# A nanobody against an HTH cro/C1-type domain

The target is an HTH cro/C1-type domain-containing protein, a member of the helix-turn-helix family. The nanobody sits across two helical stretches and their adjoining loops, on a surface that mixes greasy side chains with charged ones.

Target sequence: MTPPDDEEPTGIHCRLDELLAERGMTLAHLSALVGVSVVNLSILKNDRARAIRYSTLVAVCRALDCEVGDLLVRAR

Starting nanobody: QVQLQESGGGLVQAGGSLRLSCAASGNAFDIYVMGWYRQAPGKEREFVAAINIIGLTAYADSVKGRFTISRDNAKNTVYLQMNSLKPEDTAVYYCASPFTEYWGQGTQVTVSS

Folding the sequences together gives this model.
């Protein structure tokens, strides 16, 4: 079951798009490197995730060599 | 404090194979993802392949099925096996840790027809 994606803003911005673009990598490349589905990473990348598992955060941040606060910031 | 040194480049005929190596020294245990980029004259540097410390891999669409990346963590060394080489693969190949901005000096690969 997937909640409606455009019902309201999450209040959190994910910087995944910027981090990948700087490295010339795609979402599919990251998905392969962390073992997280492209669908879940896409929801995160587009600021539509309502929840995220800590295991996903750890896997993504380790692959990107960043802190959670580098990846996720409060939206204005 | 990570140094990356590539080796194994050279001249090869189309359809041939070449194996690149990248030795990492310094605090290499902190590098979760290692990979290869390439840059042909007049073009932007592009992603080729990456591998994480547990062996998960990613490839650019242009090299899938032809290139294989592997990693020997005991030696802090990453390898790129390049098979079925094409003239379009001609480039300087850089070993990199793409998310920590450590880069090697590059090794030339030239594929003749």
């Amino acid at each position: 079951m997937t909640p409606p994606d455009d019902e309201e803003p999450t209040g959190i911005h994910c910087r995944l798009d910027e981090l990948l673009a700087e490295r010339g990598m795609t979402l599919a490349h990251l998905s392969a490197l962390v073992g997280v589905s492209v669908v879940n990473l896409s929801i995160l990348k587009n600021d539509r995730a309502r929840a995220i598992r800590y295991s996903t955060l750890v896997a993504v941040c380790r692959a990107l060599d960043c802190e959670v606060g580098d990846l996720l910031v409060r939206a204005r | 404090q990570v140094q990356l040194q590539e080796s194994g480049g050279g001249l090869v005929q189309a359809g041939g194979s070449l194996r690149l190596s990248c030795a990492a020294s310094g605090n290499a245990f902190d590098i979760y993802v290692m990979g290869w980029y390439r840059q042909a004259p007049g073009k932007e540097r592009e992603f080729v392949a990456a591998i994480n410390i547990i062996g998960l891999t990613a490839y650019a669409d242009s090299v899938k099925g032809r290139f294989t990346i592997s990693r020997d963590n005991a030696k802090n060394t990453v390898y790129l096996q390049m098979n079925s080489l094409k003239p379009e693969d001609t480039a300087v190949y850089y070993c990199a840790s793409p998310f920590t901005e450590y880069w090697g000096q590059g090794t030339q690969v030239t594929v003749s027809s």

Both chains are numbered sequentially, without antibody numbering. All structures and outcomes here are computed rather than measured, and real binding may differ.

At the start, CDR1 lies against the target's R62 and A63, and CDR2 covers its H29 and L33. CDR3 and the framework residue Y37 gather around the target's R23.

## CDR2 beside L33

The first mutant changes N to T at position 52 and E to K at position 101. N52 hydrogen-bonds to the backbone of the target's L33, while E101 only grazes its R23. The model predicts improved binding, making this the best design so far. T52 packs against L33, and K101 makes no lasting contact. Threonine's methyl group may suit that leucine, but neither mutation is tested alone.

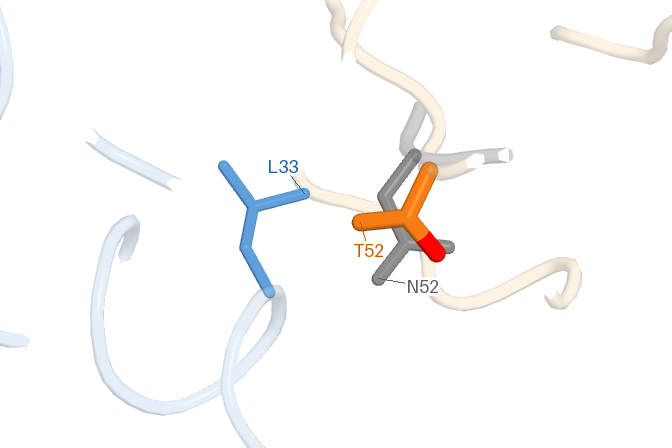
N to T at position 52 beside L33, with the old side chain gray, the new one orange and target residues blue. Here and below, any dashes link polar atoms that lie close in one sampled model; the description keeps to bonds found in a majority of the models.

Next comes I to L at position 51, where the isoleucine scarcely reaches the target's L33. This weakens predicted binding. Leucine is just as distant, so the contacts offer no explanation.

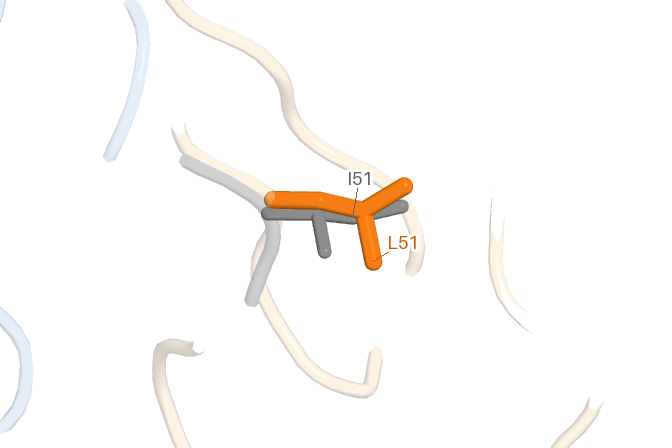
I to L at position 51, with no target residue near enough to draw.

## CDR3 and the R23 surface

F to G at position 99 removes a ring that rests on the target's R23, M25 and L64. Predicted binding goes up, and this becomes the best design so far. G99 only brushes R23, while the binder's P98 now lies against the target's L64 and D65. Perhaps losing the ring lets CDR3 settle more comfortably.

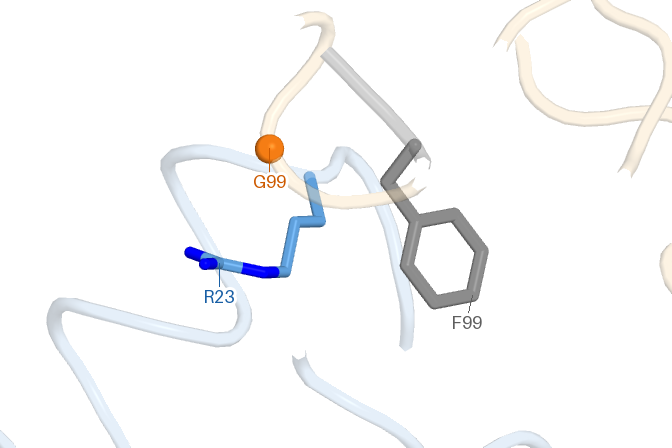
F to G at position 99 near R23, with the old binder laid onto the new pose.

The next mutant pairs A to H at position 58 with G to W at position 99. A58 sits against the target's H29 and L33, and G99 grazes its R23. This sequence is predicted to bind far more loosely. The model cannot place it reliably, and either large ring could be crowding the interface.

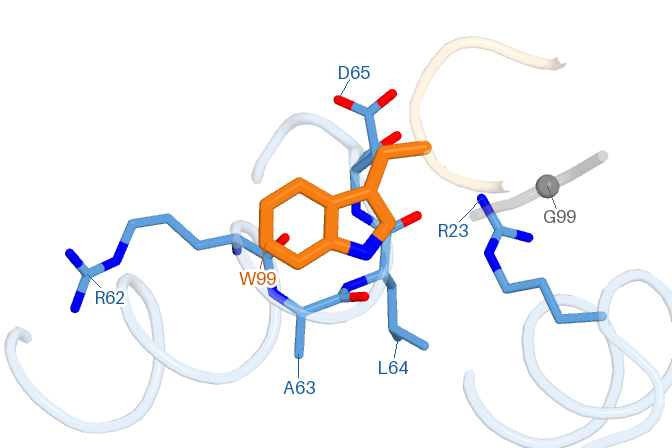
G to W at position 99, laid onto the earlier pose near R23 and R62 to D65.

## CDR1 and its neighbours around R62 and A63

Y to A at position 32 comes with T to R at position 57. Y32 leans on the target's R62, while T57 skims its A32 and L33. We can expect weaker binding. The alanine hardly reaches R62, R57 stays peripheral, and the binder's P98 loses the target's D65. The missing ring is a plausible cause, since aromatic faces pack well against arginine.

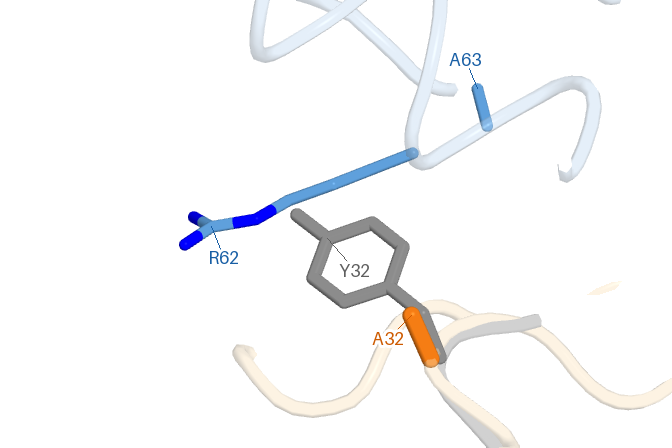
Y to A at position 32, beside R62 and A63.

V to A at position 33 trims a side chain that rests on the target's A63. Predicted affinity drops. The alanine barely reaches A63, and P98 again loses the target's D65, suggesting that valine helps fill the space with CDR3 in this form.

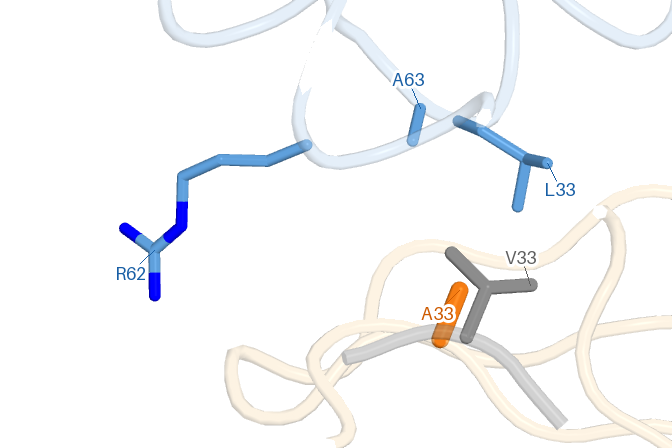
V to A at position 33, with L33, R62 and A63.

Another mutant combines F to S at position 29, L to G at 56, P to I at 98 and K to R at 101. F29 has no stable contact, L56 meets the target's L33, P98 meets its L64 and D65, and K101 grazes D65. The model gives essentially unaltered binding, so the mutant is not kept. G56 largely gives up L33 and I98 moves onto R23, while S29 and R101 add nothing. Loss and gain may cancel.

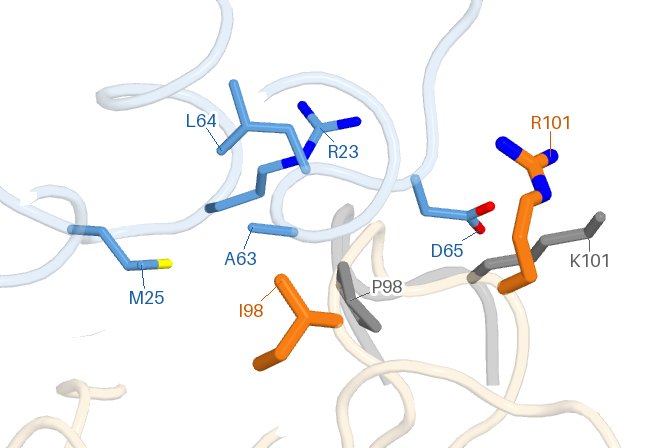
P to I at position 98 and K to R at 101, near R23, M25, L64 and D65.

Then come Y to D at position 32, A to L at 50, T to I at 52 and G to H at 99. Y32 contacts the target's R62, A50 and T52 contact its L33, and G99 brushes R23. Together the mutations greatly weaken predicted binding. No reliable placement emerges; added bulk and the lost tyrosine are both suspects.

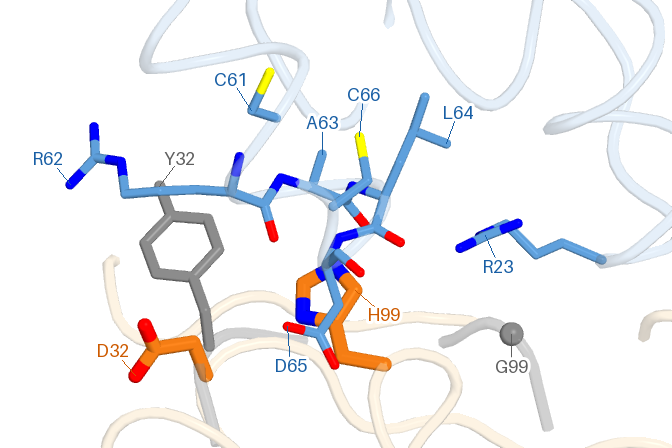
G to H at position 99 and Y to D at 32, laid onto the earlier pose near R23 and C61 to C66.

## Along the edges of the site

Y to W at position 32 is combined with Y to R at 59, G to R at 99 and T to N at 100. Y32 rests on the target's R62 and the Y59 backbone hydrogen-bonds to its H29, while G99 and T100 skim R23 and E22, respectively. Predicted binding moves downward. Positions 32, 59 and 100 keep their contacts. R99 hydrogen-bonds to the target's D65 backbone but presses against R23, where charge repulsion may outweigh that gain.

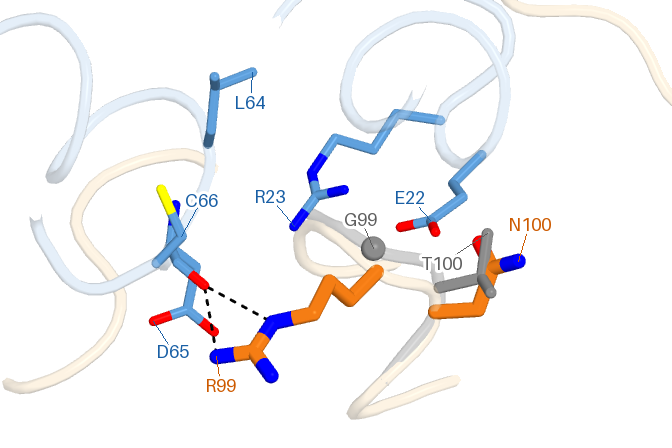
G to R at position 99 and T to N at 100, near E22, R23 and D65.

The next mutant carries V to D at position 33, L to Y at 56, T to L at 57 and K to R at 101. V33 and L56 rest on the target's A63 and L33, respectively; T57 grazes its A32 and L33, and K101 its D65. The sequence is expected to bind much more loosely. No dependable pose is found. Burying aspartate against A63 could be costly, though it cannot be singled out.

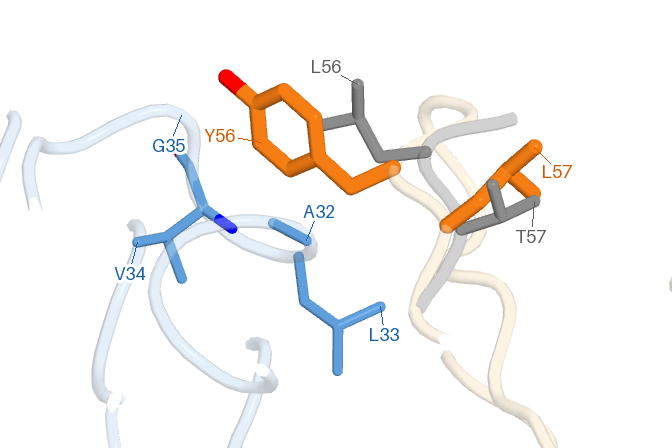
L to Y at position 56 and T to L at 57, laid onto the earlier pose beside A32 to G35.

I to D at position 54 joins L to G at 56, P to I at 98 and T to R at 100. I54 has no lasting partner, L56 meets the target's L33, P98 its L64 and D65, and T100 grazes E22. Binding should be about the same, by the model's estimate, and the mutant is set aside. D54 forms a salt bridge with the target's R62, I98 and R100 pack on R23, and R100 hydrogen-bonds to the E22 backbone. These gains may merely offset G56 withdrawing from L33.

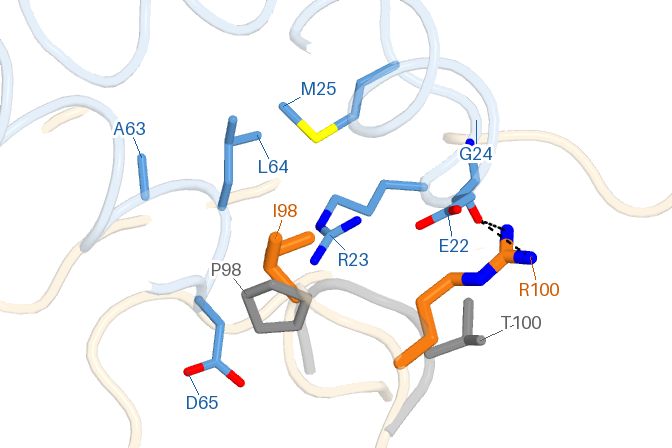
P to I at position 98 and T to R at 100, near E22 to M25 and A63 to D65.

Y to N at position 32 replaces the ring against the target's R62, this time with no other mutation. Predicted affinity falls. Asparagine still reaches R62, but P98 loses the target's D65. A small amide probably supports this corner less well than a broad ring.

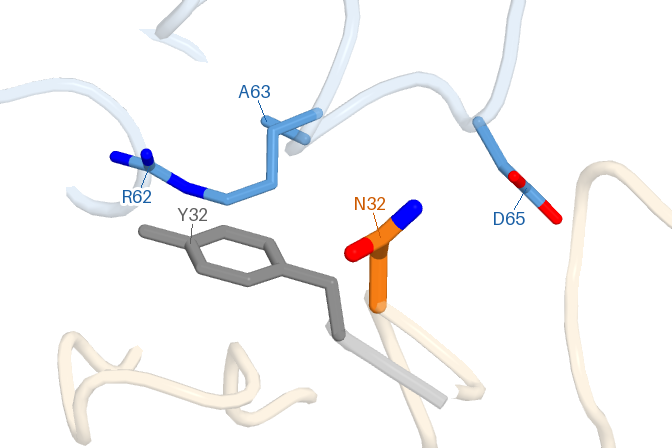
Y to N at position 32, with R62, A63 and D65.

## Position 98 and the surrounding loops

P to L at position 98 replaces the proline lying on the target's L64 and D65. The model reports little change in binding, so proline stays. L98 packs against the target's M25 and makes a backbone hydrogen bond to R23, apparently an even trade.

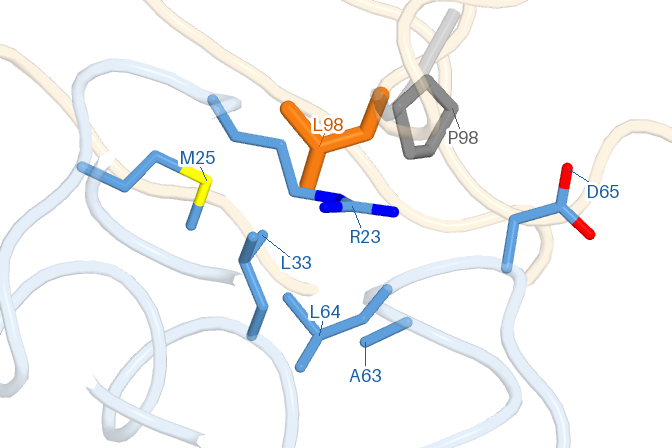
P to L at position 98, among R23, M25, L64 and D65.

The same P to L at position 98 now comes with V to A at 33, L to N at 56 and T to L at 100. P98 touches the target's L64 and D65, V33 its A63 and L56 its L33, while T100 skims E22. The combination strengthens predicted binding and becomes the best design so far.

L98 again engages M25 and R23, and L100 lies along E22 and R23. N56 keeps the L33 packing and adds a hydrogen bond to its backbone. The binder's A33 now reaches the target's A63, and framework F47 gains G24. Alone, the alanine was unfavorable and L98 neutral, so the benefit presumably comes from N56, L100 or the mutations working together.

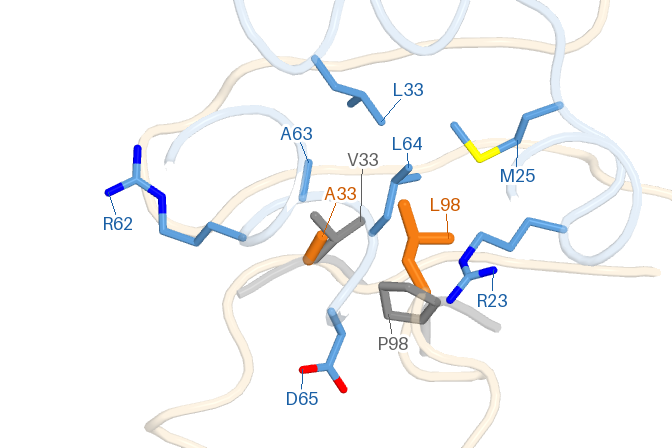
P to L at position 98 and V to A at 33, near R23, M25, L33 and A63.

I to R at position 53 is paired with L to I at 98. I53 has no settled contact, while L98 engages the target's M25 and R23. The predicted trend in binding is downward. R53 approaches the target's like-charged R62, and the binder's Y32 slips from R62 and A63 to D65. I98 keeps the backbone bond but trades M25 for R23 and L64. Either repulsion or repacking could be responsible.

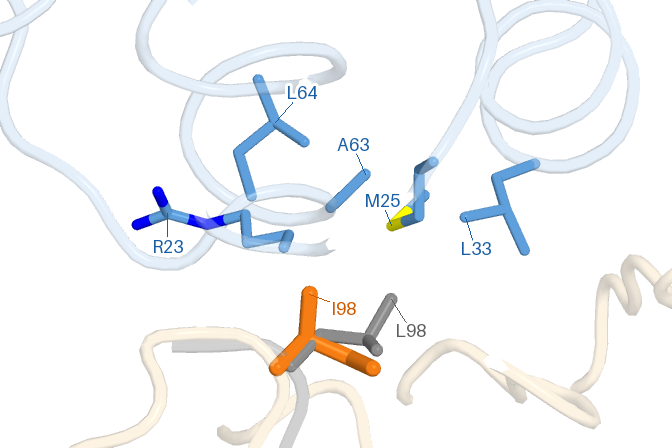
L to I at position 98, with R23, M25 and L64.

N to L at position 56 and L to P at 98 restore two starting residues. N56 packs on and hydrogen-bonds to the target's L33, and L98 engages its M25 and R23. This sequence is predicted to bind far more loosely. Both hydrogen bonds disappear, as proline shifts to A63 and L64. The binder's A33, F47 and L100 also lose the target's A63, G24 and R23, respectively. This suggests that A33 and L100 depend on N56, L98 or both.

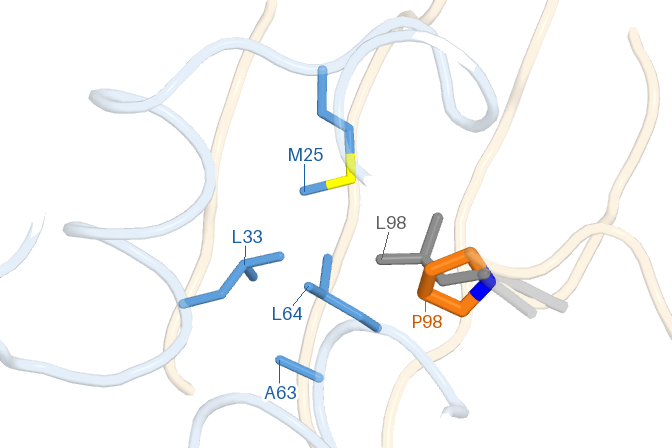
L to P at position 98, with M25, L33, A63 and L64.

## What the target wants

The best design overall carries A33, T52, N56, L98, G99, L100 and K101. It is predicted to bind far better than the starting nanobody, with a confidently modelled interface.

Final nanobody: QVQLQESGGGLVQAGGSLRLSCAASGNAFDIYAMGWYRQAPGKEREFVAAITIIGNTAYADSVKGRFTISRDNAKNTVYLQMNSLKPEDTAVYYCASLGLKYWGQGTQVTVSS

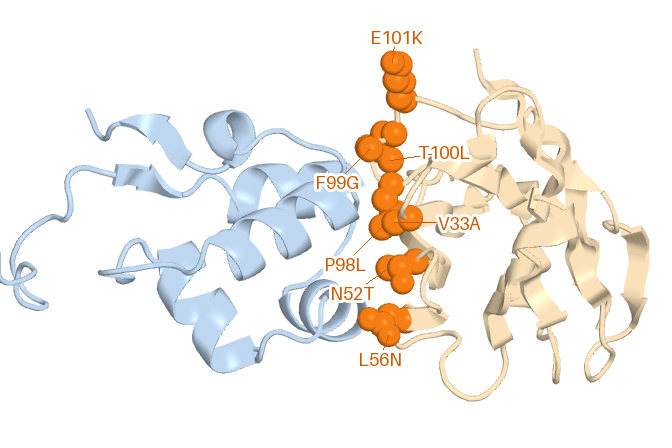
The final complex, with the target pale blue, the binder pale orange and side chains that differ from the start as orange spheres.

The predictions favor compact binder residues around the target's L33: A50, T52 and A58, with N56 bonding to its backbone. In CDR3 they favor leucine at 98 against M25, glycine at 99, and leucine at 100 along E22 and R23. Tyrosine at 32 suits the target's R62 and A63, while alanine at 33 is favored only alongside the accompanying loop mutations. The binder's Y37 and F47, never varied, cover the target from R23 to H29, and the Y59 backbone bonds to H29.

The predictions argue against shrinking position 32 or restoring L56 and P98 together. More tentatively, since the evidence comes largely from combined mutations, they disfavor bulk at 50, 58 or 99, aspartate at 33, and arginine facing the target's R23 or R62 from positions 99 or 53.